The most distinctive residue of this site is a tyrosine on an exposed β-strand, whose aromatic ring gives a binder a broad surface to pack against. It belongs to a bacterial DUF2283 domain-containing protein. The binder is a nanobody (VHH). Both chains are numbered sequentially from their first residue.

Target sequence: MRITYDPEADALYIALRDVPAVDGIDIEEGVSVDIDKDGHIIGIEILDASERLTPEELVNVSYENLLLAATEVP

Starting nanobody: QVQLQESGGGLVQAGGSLRLSCKASGITISIFTMTWYRQAPGKERELVALIMPGGLSKTVDSVKGRFTISRDNVQNTVYLEMNNLKPEDTAVYYCNAKLPGTLEEYWGQGTQVTVSS

Predicted complex (target, then binder):
């Protein structure tokens, strides 16, 4: 999973899978979900990201994988 | 080898129209964010319009209602339809491709648009 913010375009992209998008589904103004040829969600497109998120939210991403935390062995 | 090749520029009178094309080879534009930039002499390059892989698009306020970005994934070509052109639109227009989620980026060589009064 990759997250890219382009400050020149003010566009945020969340790539869930590395496969081609063939279409998009609009969720709200400036936000859509990318789908592959089989209709599976593969990415999220967000325009005007600085109007939706604070500067702290744009800089900071937190990811907690509870499966990995549960399987850690000292 | 990746190539972005712009065409459709030229000299046009104010109020006129042009359609720019950017034909890509070596990449499939359907997975790229395709962007038109422009740079007037003595000015910084500026973003004009973009279209994301899923079809979400944006134009900047200075050209809103006059310029429309679109693409044809079968022809592997992105377009900029420019209407009601003004002398301040005079610039070199560049096609750009960015692969979302990566640093992969390509530029065309540019096409000149000149709008006379």

All structures and binding effects described here were computed; none was measured in the laboratory.

The tyrosine is target Tyr13. Around it lie small and greasy residues (Ala9, Ala11 and Leu47), and the rim carries acids: Asp6, Glu8, Glu45 and Asp48. In the starting model, CDR2 covered the center. Binder Met52 sat over Ala11, Tyr13, Glu45 and target Leu47, while Leu56 covered Gly30, Val31, Glu45 and target Leu47. Gly54 paired through its backbone with Gly24 and Glu45. Lys58 formed a salt bridge with Asp48, and Lys98 in CDR3 formed one with Asp6. CDR1 reached Pro20 through Ile31. This was the first working design.

## Variant 1: I31L/K58Y

This pair, one substitution in CDR1 and one in CDR2, was predicted to be deleterious. Ile31 had packed on target Pro20. Lys58 had bonded to the backbone of Ala9, packed on target Leu47 and paired with Asp48. The variant's own pose was uncertain, so its new contacts are unknown. Tyrosine cannot replace lysine's positive charge beside Asp48, which may have contributed, but the two effects cannot be separated. The working design stayed as it was.

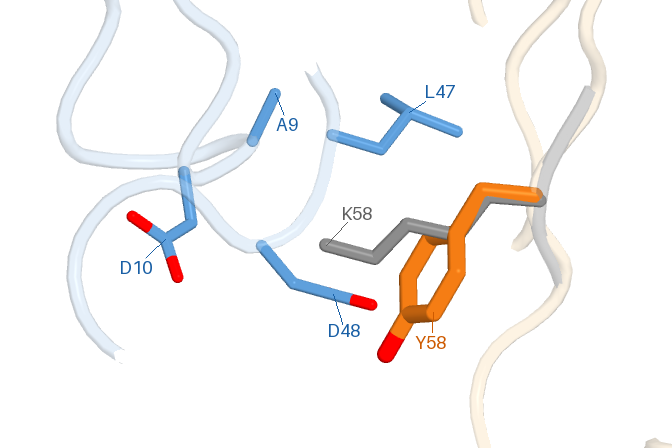
K58Y laid onto the earlier design's pose, with the old side chain gray, the new one orange and target residues Ala9, Asp10, Leu47 and Asp48 blue. The close-ups each come from a single predicted structure, whose polar contacts are dashed; the text goes by what most predictions agree on, which may be fewer bonds.

## Variant 2: L50K/P100S

With substitutions in CDR2 and CDR3, this variant underperformed the working design in silico. Leu50 had packed on target Ala9, and Pro100 on target Tyr13. Both replacements are more polar, which probably suits these nonpolar contacts less well. The model did not settle on a reliable pose, and the joint test cannot say which change mattered more. Neither was kept.

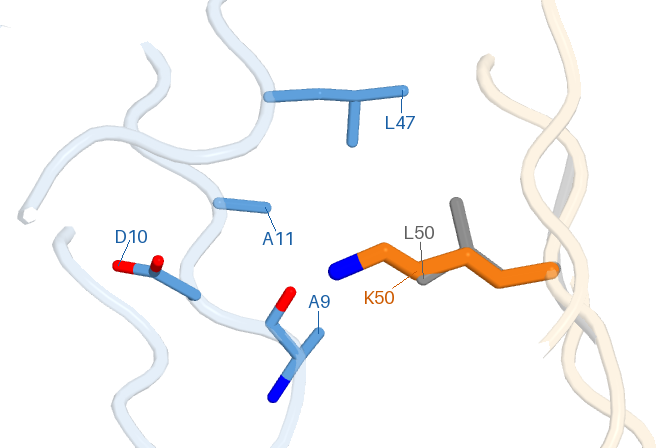
L50K laid onto the earlier design's pose, near target residues Ala9, Asp10, Ala11 and Leu47.

## Variant 3: L56V

This CDR2 substitution was predicted to weaken binding. Leu56 had covered target Gly30, Val31, Glu45 and Leu47. Valine is also nonpolar but smaller, so it may have filled that surface less completely. Its modelled placement was too uncertain to show which contacts survived, and Leu56 was retained.

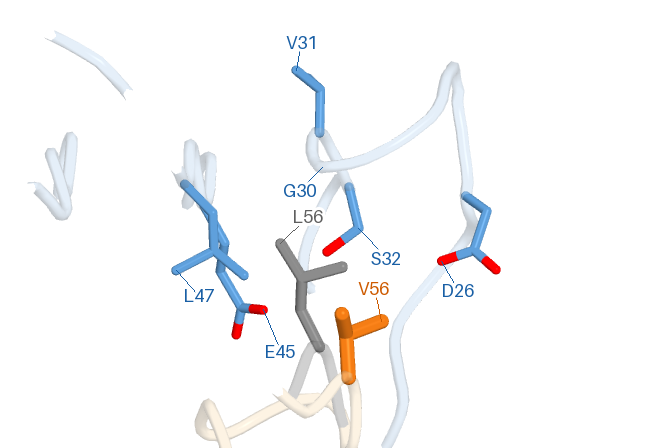
L56V laid onto the earlier design's pose, with target residues Asp26, Gly30, Val31, Ser32, Glu45 and Leu47.

## Variant 4: M52E

At the center of CDR2, glutamate in place of methionine was predicted to bind more weakly. Met52 had packed on target Ala11, Tyr13, Glu45 and Leu47. The likely problem is charge: glutamate brings a negative group into a largely nonpolar area, close to the like-charged Glu45. No dependable pose emerged for the variant, and the working design kept Met52.

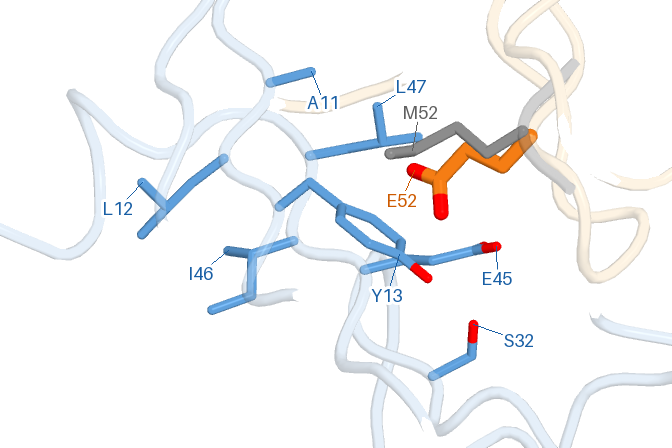
M52E laid onto the earlier design's pose, with target residues Ala11, Leu12, Tyr13, Ser32, Glu45, Ile46 and Leu47.

## Variant 5: L56F

A larger, aromatic side chain at position 56 was also predicted to be deleterious. The leucine it replaced had packed on target Gly30, Val31, Glu45 and Leu47. Phenylalanine is nonpolar too, so greasiness alone was evidently not enough; its extra bulk may have fitted poorly. The pose was again unclear, and Leu56 remained.

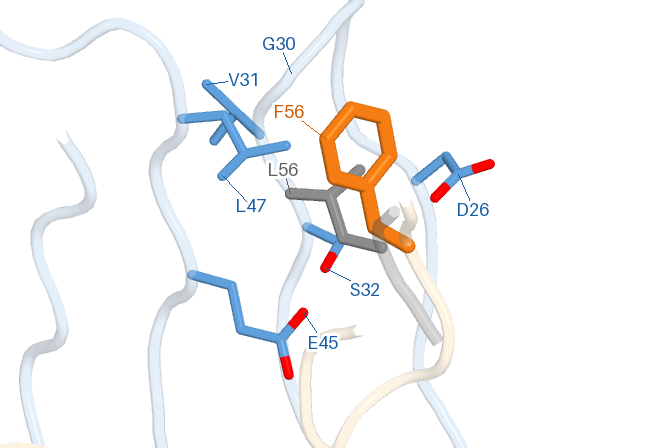
L56F laid onto the earlier design's pose, with target residues Asp26, Gly30, Val31, Ser32, Glu45 and Leu47.

## Variant 6: G54T

Threonine at this CDR2 glycine underperformed in silico. Gly54 had made a backbone-to-backbone hydrogen bond with target Gly24 and another backbone hydrogen bond to Glu45. Threonine still has a backbone, but its added side chain may have crowded this close approach. The variant's contacts could not be read with confidence. Gly54 stayed.

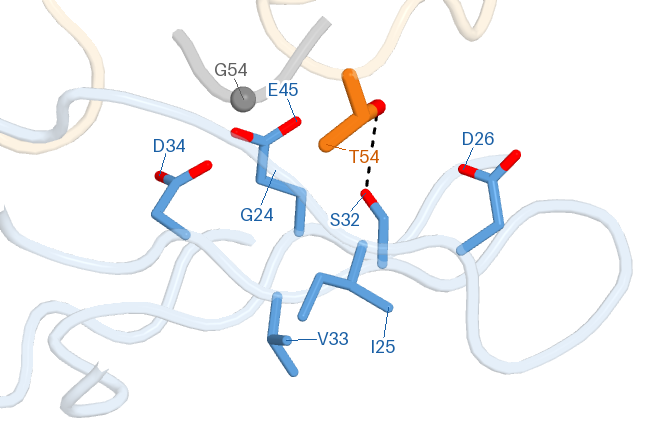
G54T near target residues Gly24, Ile25, Asp26, Ser32, Val33, Asp34 and Glu45.

## Variant 7: S30G/L50P

Combining a CDR1 and a CDR2 substitution, this variant was predicted to strengthen binding, and it became the working design. Ser30 had made only slight contact with target Ala21; Gly30 formed a backbone-to-backbone hydrogen bond with it. Pro50 kept the packing on Ala9 that Leu50 had made. Elsewhere, binder Thr28 gained packing on Pro20, Ile31 on Val19, and Asn73 a hydrogen bond to the backbone of Ala21. The added CDR1 contacts may have helped, but the benefit belongs to the pair.

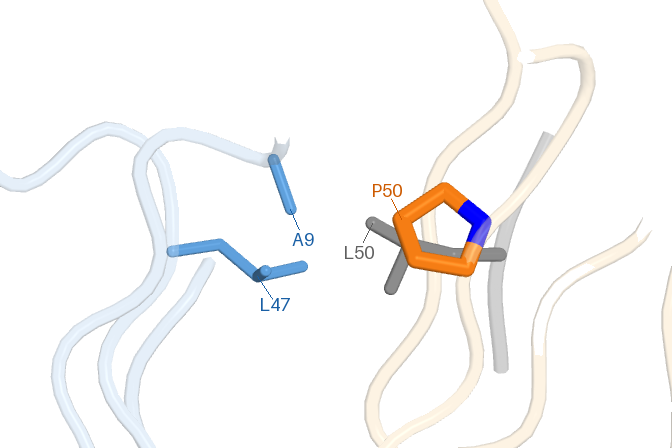
L50P near target residues Ala9 and Leu47.

## Variant 8: P53A

This CDR2 substitution was predicted to bind more weakly than the new working design. Pro53 had packed on target Tyr13. Ala53 lost that contact, although its backbone gained a hydrogen bond to Glu45. Binder Leu47 also lost Ala9, and Pro100 lost Tyr13. Alanine's smaller side chain offers less surface to the tyrosine, a plausible reason for the decline. Pro53 was kept.

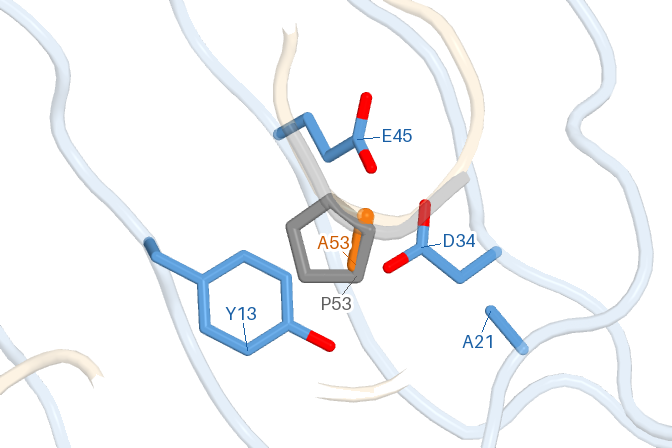
P53A near target residues Tyr13, Ala21, Asp34 and Glu45.

## Variant 9: I31M

Methionine at position 31 in CDR1 outperformed isoleucine in silico and was carried forward. Ile31 had packed on target Val19 and Pro20; Met31 kept both and added Asp18. Its longer side chain probably allowed the wider reach. The gain came even though binder Leu47 no longer packed on Ala9.

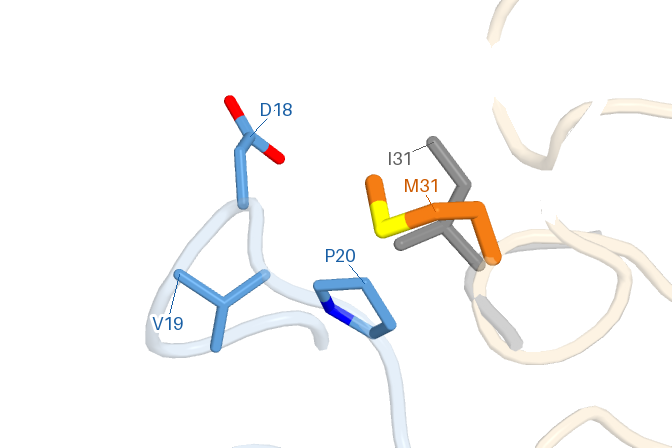
I31M near target residues Asp18, Val19 and Pro20.

## Variant 10: K98N

Exchanging this CDR3 lysine for asparagine was predicted to be roughly neutral. Lys98 had by now shifted its salt bridge from target Asp6 to Glu8. Asn98 made no steady contact, and binder Met52 lost its packing on target Leu47. The contacts do not explain why these losses cost so little; perhaps the exposed charge pair contributed only modestly. The working design kept Lys98.

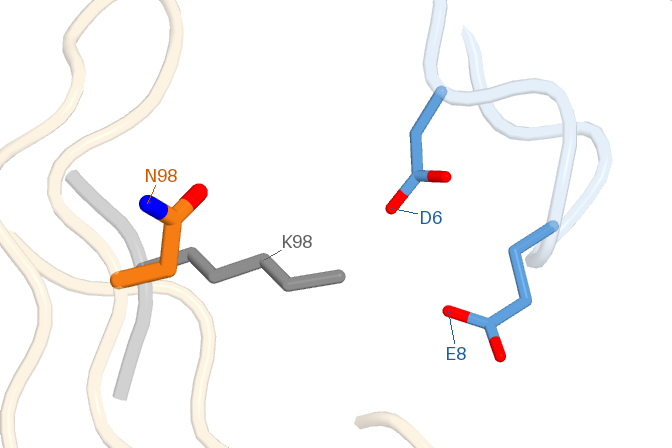
K98N near target residues Asp6 and Glu8.

## Variant 11: G54N/G101Y

Replacing one glycine in CDR2 and another in CDR3 was predicted to be strongly deleterious. Gly54 had made backbone hydrogen bonds with target Gly24 and Glu45, and Gly101 one to Thr4. Both newcomers are bulkier and may have disturbed these close contacts. The pose was unreliable, however, and the share of each substitution is unknown. Both glycines stayed.

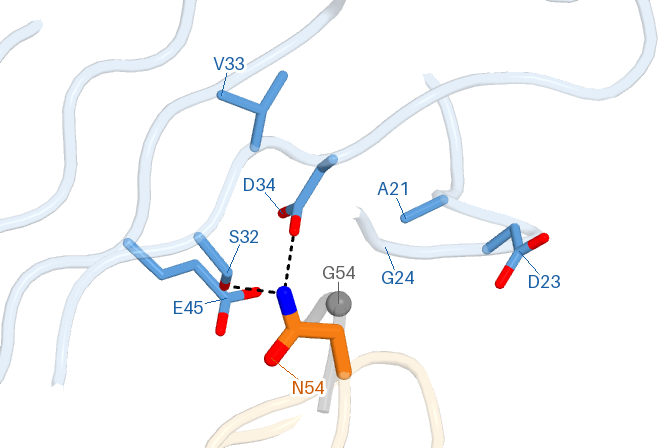
G54N near target residues Ala21, Asp23, Gly24, Ser32, Val33, Asp34 and Glu45.

## Variant 12: L56I

Isoleucine at position 56 was predicted to weaken binding. It kept Leu56's packing on target Gly30, Val31, Glu45 and Leu47, along with the backbone hydrogen bond to Glu45, but lost Ile46. Binder Met52 also lost target Leu47. Since isoleucine matches leucine in size and greasiness, the different branching of its side chain may have mattered. Leu56 was retained.

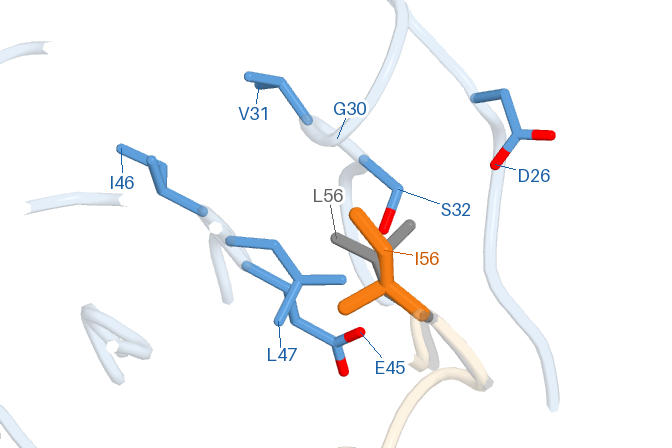
L56I near target residues Asp26, Gly30, Val31, Ser32, Glu45, Ile46 and Leu47.

## Variant 13: P100V

Valine at position 100 in CDR3 was predicted to be beneficial, and the substitution was adopted. Pro100 had packed on target Thr4 and Tyr13; Val100 kept only Tyr13. Around it, binder Leu47 regained Ala9, and Lys98 returned to Asp6, both packing on it and forming a salt bridge. The improvement may therefore reflect a better arrangement of the neighbors more than valine's own contacts.

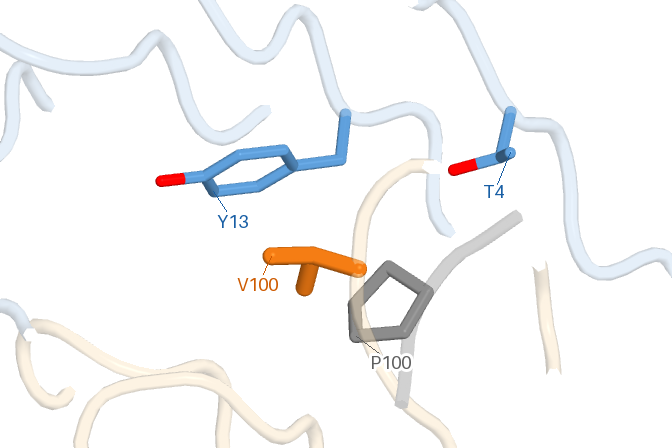
P100V near target residues Thr4 and Tyr13.

## Variant 14: V100L

Lengthening the new valine to leucine was predicted to be deleterious. Leu100 still packed on target Tyr13, but binder Leu47 lost Ala9, and Lys98 gave up its packing on Asp6 while gaining a salt bridge with Glu8. Leucine's additional size may have disturbed this part of the interface. Val100 stayed.

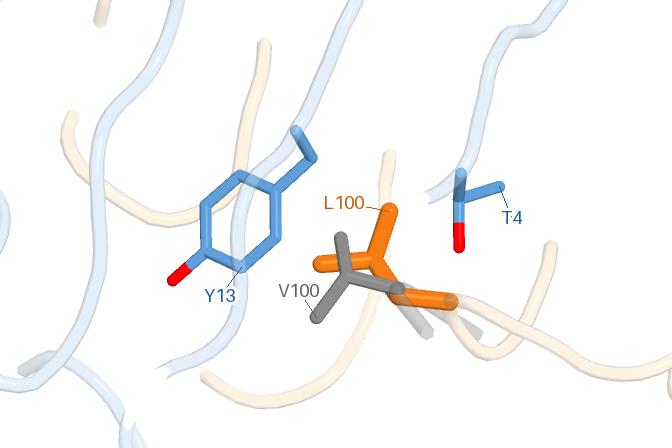
V100L near target residues Thr4 and Tyr13.

## Variant 15: L56A

Cutting Leu56 back to alanine was predicted to weaken binding greatly. Ala56 kept its backbone hydrogen bond to target Glu45 and packing on Glu45 and Leu47, but lost Gly30, Val31 and Ile46. Other contacts went too: binder Leu47 with Ala9, Pro53 with Tyr13, and Gly101 with the Thr4 it had hydrogen-bonded. Binder Glu105 also came near the like-charged Glu8. The small alanine probably left much of the surface uncovered. The working design was unchanged.

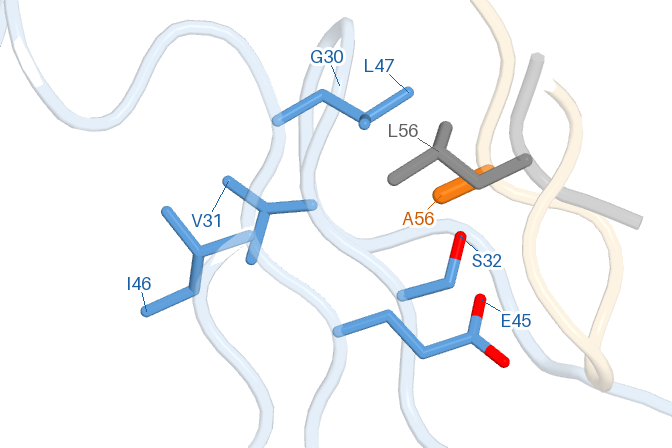
L56A near target residues Gly30, Val31, Ser32, Glu45, Ile46 and Leu47.

## Variant 16: M31I/T102E

This pairing of CDR1 and CDR3 substitutions was predicted to bind far more weakly. Ile31 kept target Val19 and Pro20 but lost Asp18. Thr102 had made only slight contact with Arg2 and Thr4, whereas Glu102 packed on Arg2 and formed a salt bridge with it. That new, charge-matched contact did not rescue the variant. The contacts alone do not account for so large a drop, nor do they divide it between the substitutions. Neither was adopted.

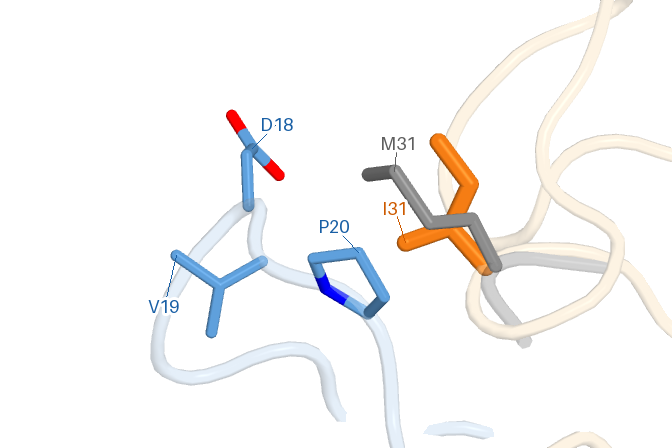
M31I near target residues Asp18, Val19 and Pro20.

## Variant 17: P50N

Asparagine at position 50 in CDR2 underperformed in silico. Pro50 had packed on target Ala9; Asn50 made only slight contact with Ala9 and Ala11. Binder Met52 lost target Leu47, and Lys98 lost its packing on Asp6. The more polar side chain was probably a poorer match for the small, nonpolar alanines. Pro50 was kept.

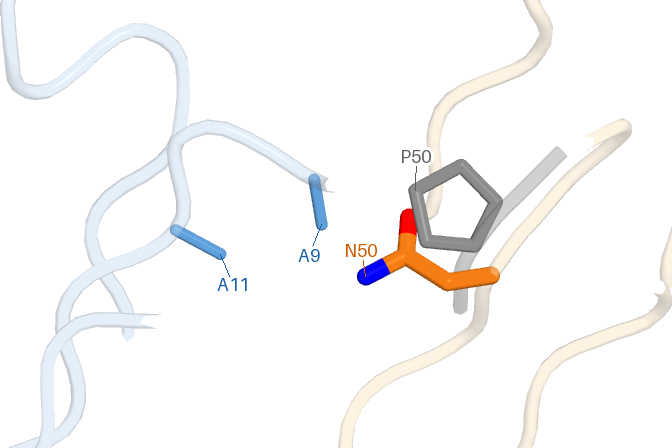
P50N near target residues Ala9 and Ala11.

## The final design

The last working design carried S30G/I31M/L50P/P100V and was predicted to bind much more tightly than the starting nanobody, with moderate confidence in its modelled interface.

Final nanobody: QVQLQESGGGLVQAGGSLRLSCKASGITIGMFTMTWYRQAPGKERELVAPIMPGGLSKTVDSVKGRFTISRDNVQNTVYLEMNNLKPEDTAVYYCNAKLVGTLEEYWGQGTQVTVSS

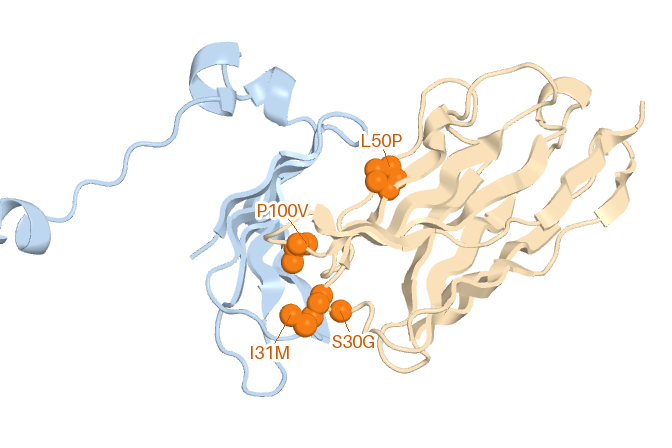
The whole final complex, with the target pale blue, the binder pale orange and the side chains that differ from the start shown as orange spheres.

## What this target wants from a binder

The predictions favored a nonpolar CDR2 center with closely matched shapes. Leucine was the best side chain tried at position 56: valine, isoleucine, phenylalanine and alanine all fell short, so both size and shape appeared to matter. Met52 suited the surface around target Ala11, Tyr13 and Leu47, where glutamate did not. Pro53 was favored over alanine beside Tyr13. At position 50, proline outperformed asparagine near Ala9, but its advantage over leucine was seen only together with S30G.

Gly54 was best left without a side chain, since threonine was unfavorable alone and asparagine was unfavorable alongside G101Y. Gly101 may need the same care, though it was never tested separately.

At the edges, methionine at position 31 was favored over isoleucine for reaching Asp18, Val19 and Pro20. Valine at position 100 was the best partner tried for Tyr13, ahead of proline and leucine; serine was tested only within a poor pair. Lys58 suited Asp48 by charge, but its replacement was also tested only in a pair. Lys98 could pair with Asp6 or Glu8, yet losing it was nearly neutral in an earlier working design, so it looked less critical.

The predictions therefore advise against negative charge at the center, bulk at Gly54 and trimming of Leu56. They also caution against counting a new salt bridge as a gain in itself: the one to Arg2 came with a much weaker predicted binder.